The surface this nanobody covers on its target, a bacterial CENP-V/GFA domain-containing protein, is built from short helices, several strands and the loops around them. Acidic and basic side chains lie close together on the helices, while the strands mix hydrophobic and polar groups.

The target sequence: MTLEGGCYCGTVRYAAGGTPGLKAECHCRECQYITGGGPNYFMMMPVAEFSYTRGAPARFTRDDIPNPVTREFCPKCGTHLATRIPGLPTLVLKVGGLDDPAQYGKPGTAIYLCDAQPFHMVPDGIVRFETVPGA

The starting nanobody: QVQLVESGGGVVQPGRSLRLSCAASGFRSRWSIMGWYRQAPGKQRELVASIRTENGKTNYADSVKGRFTISRDNSKNTMYLQMNSLKPEDTAVYYCAKIDPDWVIIIDYWGQGTQVTVSS

The predicted pose of the binder on its target:
């Protein structure tokens, strides 16, 4: 499938192809800062089939841990679009930037519930982790 | 490099208390999760308690809530787990861990583990 999206102001646009891998909602504090208090609803998409089709994102990478992710967002309006993971052939595509977010469907997994806020409502019937799968 | 060393495990009767310690070194992250996990024989490792390094906020598994308390002493770079009202189902190897959600989807650093046995 091919998904299209971009930031709120239209400055940065992308296309994402391939089959989504993991579809999840992340409740970590870091994602709460990025989303403005919600969980990050995302899906893992192939890097090889992802490209920015208009503009270029700004990037943020922590400097206090080894091998950190890099967060990509619109330099004009601040909409967060994607997260790059060093060495991984997939990226985190955040669903808020999709032209049609309903194409996401729903997450199958909730991660980092150890950080969840009382106002985070986790759907019934999805797999729940206090941190990540396998831990 | 980050190193984590657990201590304080032992054999105790039900209803008694133990205090686990986790000595950390090489740690400089401003935002991270530190936590205690446990693994009973034949079972998957589970999170028992966690604490955020930047603000001290804590989280507990339902099975230990009200009985266990996680804390940190920043001056000694040490994390503690106070375990009160111990039950046989608390028997496990206890591990401390440092977790950075901005560092990929795996647990970043683990200690060697300390055995806690609660038996009559």
């Amino acid at each position: 499938m091919t998904l299209e999206g971009g930031c709120y102001c239209g400055t940065v646009r992308y296309a994402a192809g391939g089959t989504p891998g993991l579809k999840a909602e992340c409740h970590c504090r870091e994602c709460q800062y990025i989303t403005g208090g919600g969980p990050n609803y995302f899906m893992m998409m192939p890097v090889a089939e992802f490209s920015y089709t208009r503009g270029a994102p700004a990037r943020f990478t922590r400097d206090d841990i080894p091998n950190p992710v890099t967060r990509e967002f619109c330099p004009k309006c601040g909409t967060h679009l994607a997260t790059r993971i060093p060495g991984l052939p997939t990226l985190v595509l955040k669903v808020g930037g999709l032209d049609d977010p309903a194409q996401y469907g729903k997450p199958g997994t909730a991660i980092y519930l150890c950080d969840a806020q009382p106002f985070h409502m986790v759907p019934d019937g999805i797999v729940r982790f206090e941190t990540v799968p396998g831990a | 490099q980050v190193q984590l060393v657990e201590s304080g495990g032992g054999v105790v009767q039900p209803g008694r208390s133990l205090r686990l310690s986790c000595a950390a070194s090489g740690f400089r992250s401003r935002w991270s999760i530190m936590g205690w996990y446990r693994q009973a024989p034949g079972k998957q490792r589970e999170l028992v308690a966690s604490i955020r390094t930047e603000n001290g906020k804590t989280n507990y598994a339902d099975s230990v809530k009200g009985r266990f308390t996680i804390s940190r002493d920043n001056s000694k770079n040490t994390m503690y787990l106070q375990m009160n009202s111990l039950k046989p189902e608390d028997t496990a190897v206890y591990y401390c861990a440092k977790i950075d959600p901005d560092w990929v989807i795996i647990i970043d650093y683990w200690g060697q583990g300390t055995q806690v046995t609660v038996s009559s």

All structures and binding effects here are computed predictions, and none should be taken as an experimental measurement. Numbering runs sequentially along each chain and follows no antibody scheme. Each round makes one or more swaps in the parent sequence, meaning the best design so far.

Round 1 swaps W to K at position 103, in CDR3, and the predicted binding outcome against the parent sequence is a gain. The tryptophan only grazes target N67, whereas the lysine hydrogen bonds to that residue's backbone. A long, flexible donor probably suits this loop better than a bulky ring. Contacts shift elsewhere too, with binder K57 gaining hydrogen bonds to the backbone of target C114 and A116. K103 is carried forward.

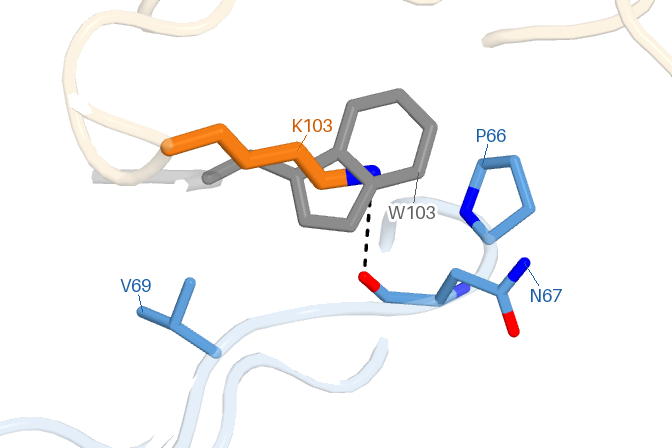
W to K at position 103 beside target P66, N67 and V69, with the old binder laid onto the new pose; the old side chain is gray, the new one orange and the target residues blue. Here and below, any dashes link polar atoms that lie close in one sampled model; a bond that most other predictions lack is treated as absent in the text.

Round 2 makes one swap, R to Y at position 52 in CDR2, and is predicted to underperform the parent sequence by a wide margin. The arginine rests against target R29 and forms salt bridges with target E30 and D115. The variant cannot be placed reliably, so its contacts are unknown, but a neutral tyrosine could not make those salt bridges. R52 stays.

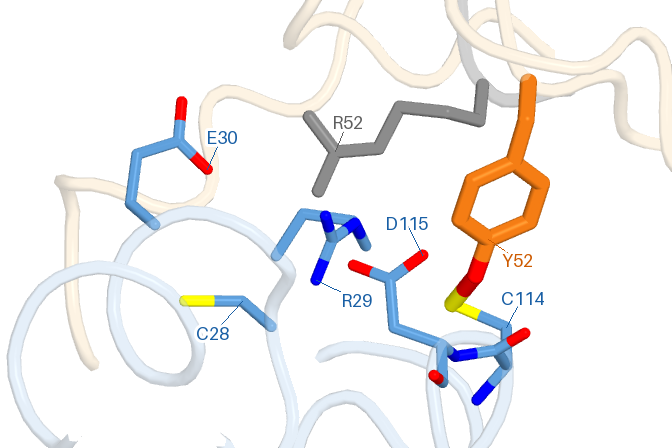
R to Y at position 52, with target R29, E30 and D115.

In round 3, the modelled interface after P to L at position 101, in CDR3, is far less stable. The proline nestles against target C28, E30 and Y112, while the leucine variant yields no dependable binding geometry. Leucine may be too large here, or the loop may need proline's restricted backbone. The swap is dropped.

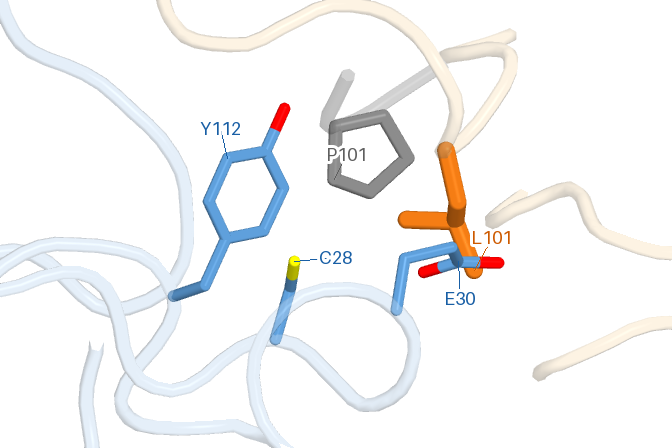
P to L at position 101, with target C28, E30 and Y112.

Round 4 combines V to Y at position 104 with Y to F at position 109, both in CDR3. Once they are in the sequence, predicted affinity is higher. The valine touches target F42 and I85. The tyrosine replacing it lies against target C31, F42, T83 and V92, adds hydrogen bonds to target N40 and R71, and keeps the backbone hydrogen bond to target Y112. A ring tipped with a hydroxyl seems well matched to this hydrophobic patch with polar neighbours. At position 109, either ring contacts target P66. The contacts suggest position 104 as the source of the gain, but neither swap is tested alone. Both are carried forward.

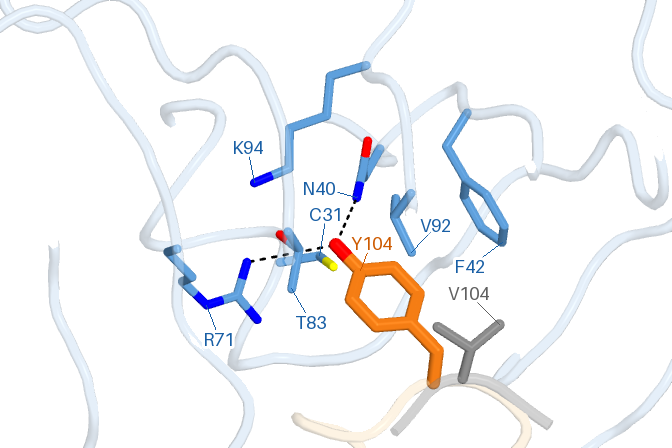
V to Y at position 104, among target C31, N40, F42, R71, T83 and V92.

Round 5 pairs R to H at position 52 with D to Y at position 102, in CDR3. Carrying both, the modelled complex appears much less stable than that of the parent sequence. Binder R52 pairs with target E30 and D115, and binder D102 with target R71. No trustworthy structure emerges for the variant. Removing both charges is a likely cause, though their shares cannot be separated, and neither swap is kept.

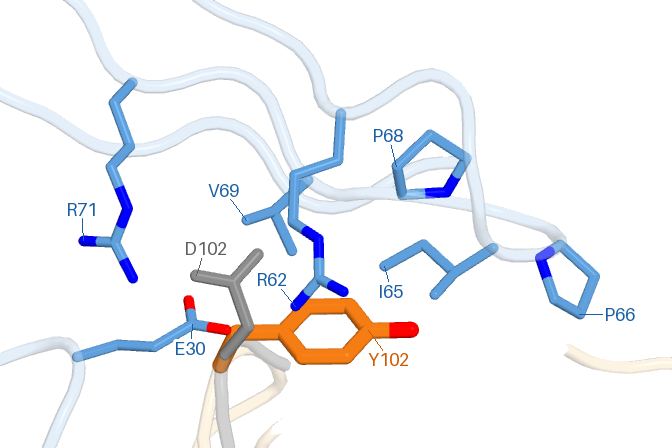
D to Y at position 102, with target E30, R62, V69 and R71.

In round 6 the binder undergoes W to F at position 31, in CDR1, and its complex is expected to form more readily. Both rings lie against target Y33, but F31 also makes a backbone hydrogen bond to target R62, which the tryptophan makes in the starting design and lacks in the parent sequence. The smaller ring may help the loop settle while preserving the aromatic contact. Binder I106 loses its contact with target L88. F31 joins the parent sequence.

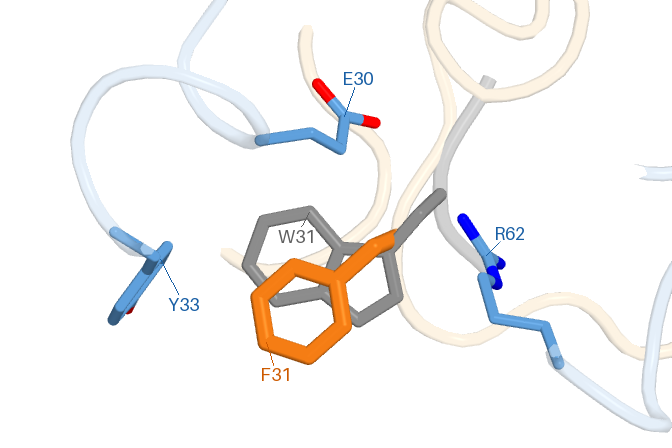
W to F at position 31, with target E30, Y33 and R62.

Round 7 brings P to R at position 101 and I to V at position 105, both in CDR3, and the computed binding outcome is a large loss. In the parent sequence, the proline sits against target C28, E30 and Y112, and the isoleucine against target V132. The variant's placement is too uncertain to interpret. Round 3 makes the loss of proline the likelier cause, although valine may contribute. Both swaps are discarded.

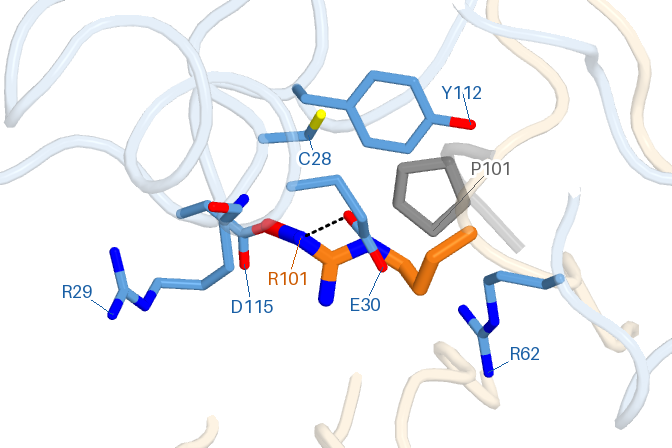
P to R at position 101, with target C28, E30, Y112 and their neighbours.

Round 8, with S to Y at position 29 in CDR1 and D to L at position 100 in CDR3, is predicted to fall far short of the parent sequence. The serine hydrogen bonds to the backbone of target D64, and the tyrosine trades that bond for packing along target D64, I65 and P66. Leucine touches target I65, as the aspartate does, while binder I99 loses contact with target T131. Broader packing may be a poor substitute for the hydrogen bond, but the contacts do not clearly explain so large a drop. S29 and D100 remain.

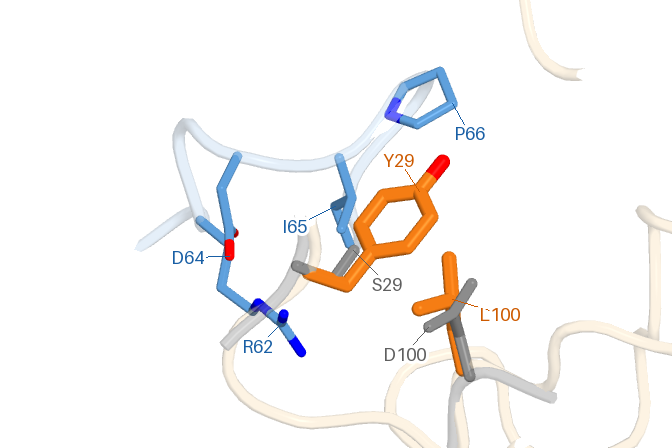
S to Y at position 29 and D to L at position 100, with target R62, D64, I65 and P66.

In round 9, after N to L at position 59 in CDR2 and D to G at position 102, the interface is predicted to be much less stable. The asparagine touches target C114 and hydrogen bonds to target E130, whereas leucine merely rests against E130. The aspartate, although close to the like charge of target E30, forms salt bridges with target R62 and R71 and a backbone hydrogen bond with target V69. Glycine leaves only glancing contact. Both swaps remove polar interactions, so either could contribute, and neither is retained.

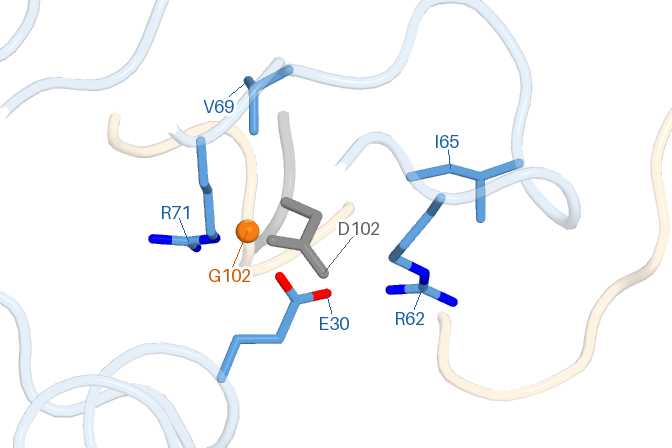
D to G at position 102, with target E30, R62, V69 and R71.

Round 10 puts R to Y at position 52 into the current parent sequence, and with it in place, expected affinity is far lower. The tyrosine only brushes target R29 and D115, and the arginine's salt bridges to target E30 and D115 are gone. Binder D102 also loses its salt bridge to target R62. This supports the inference that the acidic pair needs a positive partner. R52 is retained.

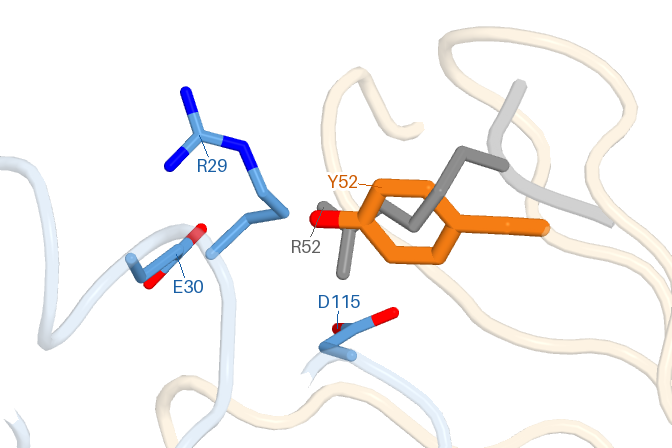
R to Y at position 52, beside target R29, E30 and D115.

Round 11 tests N to M at position 59, and with this swap the computed complex appears less stable than that of the parent sequence. Methionine touches target C114 and E130 but lacks the asparagine's hydrogen bond to E130. The leucine in round 9 lacks it too, which suggests that this target carboxylate prefers a donor to a nonpolar neighbour. N59 stays.

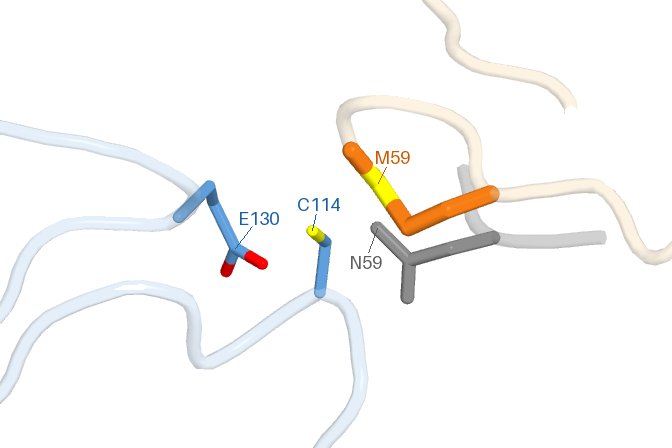
N to M at position 59, with target C114 and E130.

In round 12 the binder takes D to M at position 102 and K to T at position 103, and the complex is predicted to form far less readily. In the parent sequence, the aspartate pairs with target R62 and R71, and the lysine now hydrogen bonds to the backbone of target P66. The variant has no reliable docked structure. Methionine cannot form salt bridges and threonine has little reach, so both may matter. Neither is adopted.

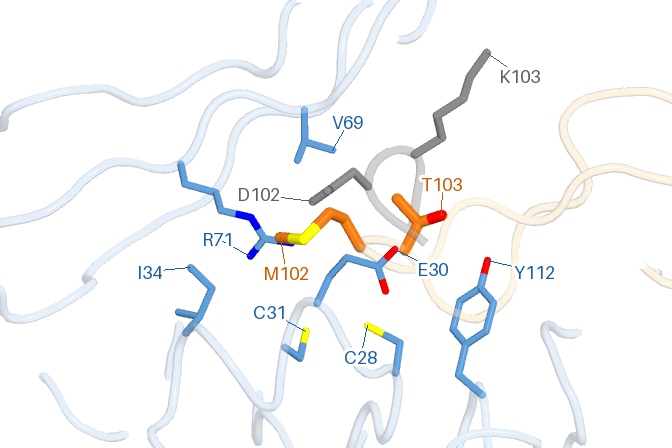
D to M at position 102 and K to T at position 103, with the variant laid onto the earlier design's pose near target E30, V69, R71 and Y112.

For round 13, I to Y at position 105, the predicted binding outcome against the parent sequence is a wash. The isoleucine contacts target V132, and the tyrosine additionally reaches target L22, I111 and P133. The contacts do not explain why this brings no advantage, a reminder that a larger footprint need not mean a better design. I105 stays.

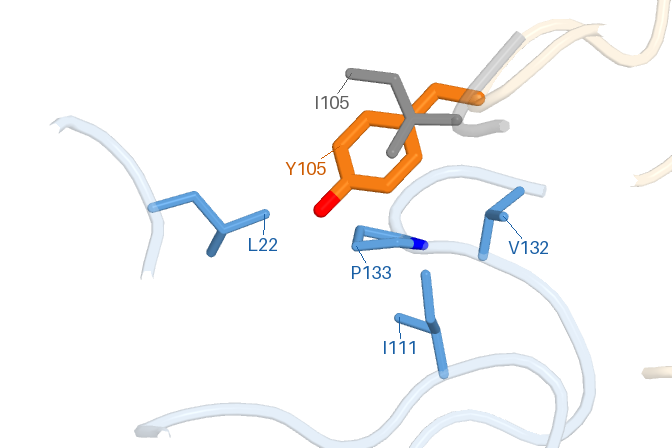
I to Y at position 105, with target L22, I111, V132 and P133.

Round 14, R to N at position 52, is predicted to underperform the parent sequence severely. Asparagine hydrogen bonds to target D115, but gives up the salt bridges and the packing against target R29. Binder N59 also loses its hydrogen bond to target E130. Polarity alone apparently cannot replace arginine's charge and length, and the swap is set aside.

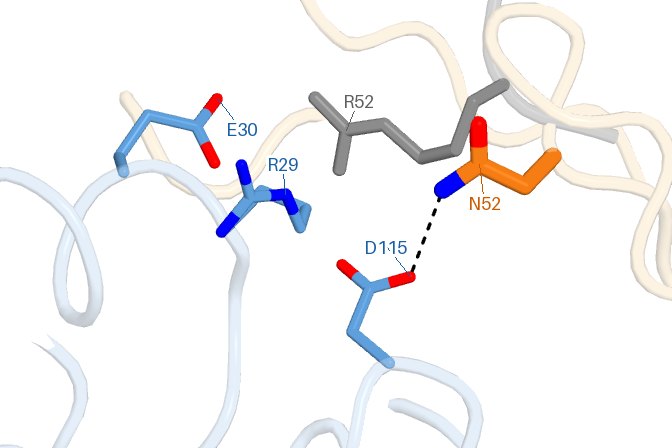
R to N at position 52, with target R29, E30 and D115.

In round 15, the modelled interface after P to V at position 101 is far less stable. Valine touches target C28, E30 and Y112 just as proline does, so the partners alone do not explain the result. Nearby, binder I99 loses its packing against target T131, and binder D102 against target E30. Together with the leucine and arginine variants, this suggests that proline's ring helps hold CDR3 in shape. P101 is kept.

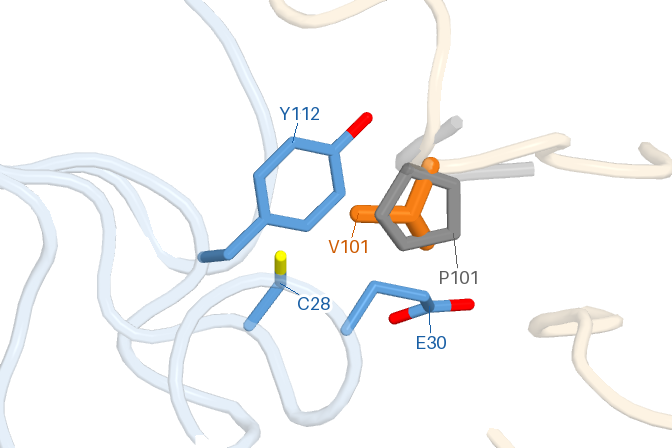
P to V at position 101, with target C28, E30 and Y112.

Round 16 introduces K to T at position 103 alone, and once it is in the sequence, computed affinity is lower. The lysine's hydrogen bond to the backbone of target P66 gives way to faint contacts with that loop and target I85. Binder Y104 also loses its backbone hydrogen bond to target Y112, and binder I105 its contact with target V132. Threonine is probably too short to bond to the loop, and may disturb its neighbours. K103 stays.

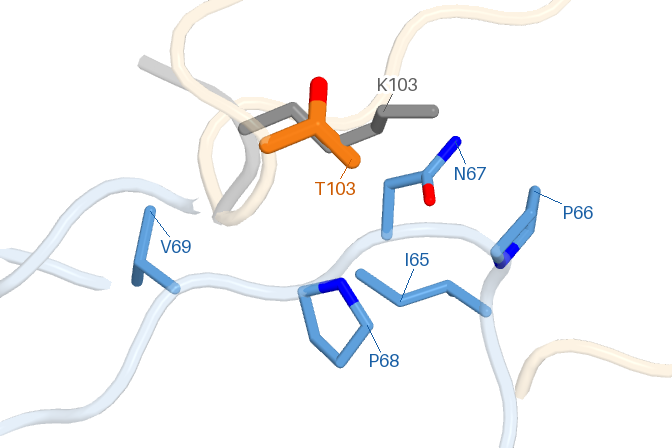
K to T at position 103, along target residues I65 to V69.

The best design overall is the one from round 6, which is predicted to bind far better than the start. It carries W to F at position 31, W to K at position 103, V to Y at position 104 and Y to F at position 109, and its interface is modelled with confidence.

Its sequence: QVQLVESGGGVVQPGRSLRLSCAASGFRSRFSIMGWYRQAPGKQRELVASIRTENGKTNYADSVKGRFTISRDNSKNTMYLQMNSLKPEDTAVYYCAKIDPDKYIIIDFWGQGTQVTVSS

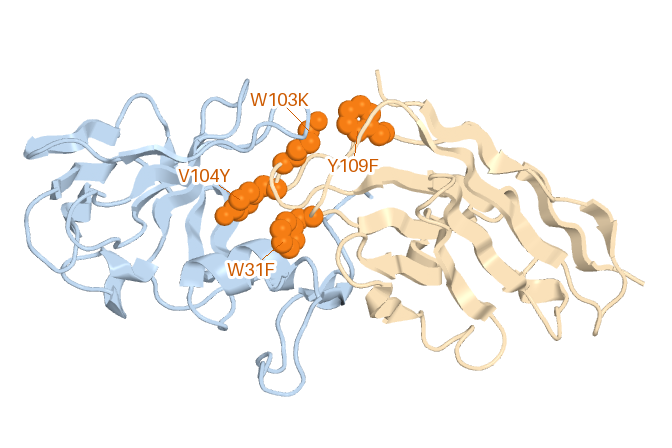
The whole final complex, with the target pale blue, the binder pale orange and the side chains that differ from the start as orange spheres.

Against this target, the predictions favor an interface centred on CDR3 and supported by matched charges. Binder position 52 wants a long, positive arginine for target E30 and D115, and position 101 wants proline against target C28, E30 and Y112. Aspartate at binder position 102 suits target R62 and R71, although it is only ever replaced alongside another swap. Tyrosine at binder position 104, which arrives together with F109, covers the patch around target F42 and hydrogen bonds to target N40.

Around that core, the predictions favor lysine at binder position 103 to reach the target's loop backbone, asparagine at 59 to bond with target E130, and phenylalanine over tryptophan at 31 against target Y33. Binder position 105 accepts isoleucine or tyrosine about equally. The changes to avoid are neutralizing the salt bridges, replacing the proline, and exchanging small polar side chains for bulkier, greasier ones at binder position 59 or at 29 and 100 together.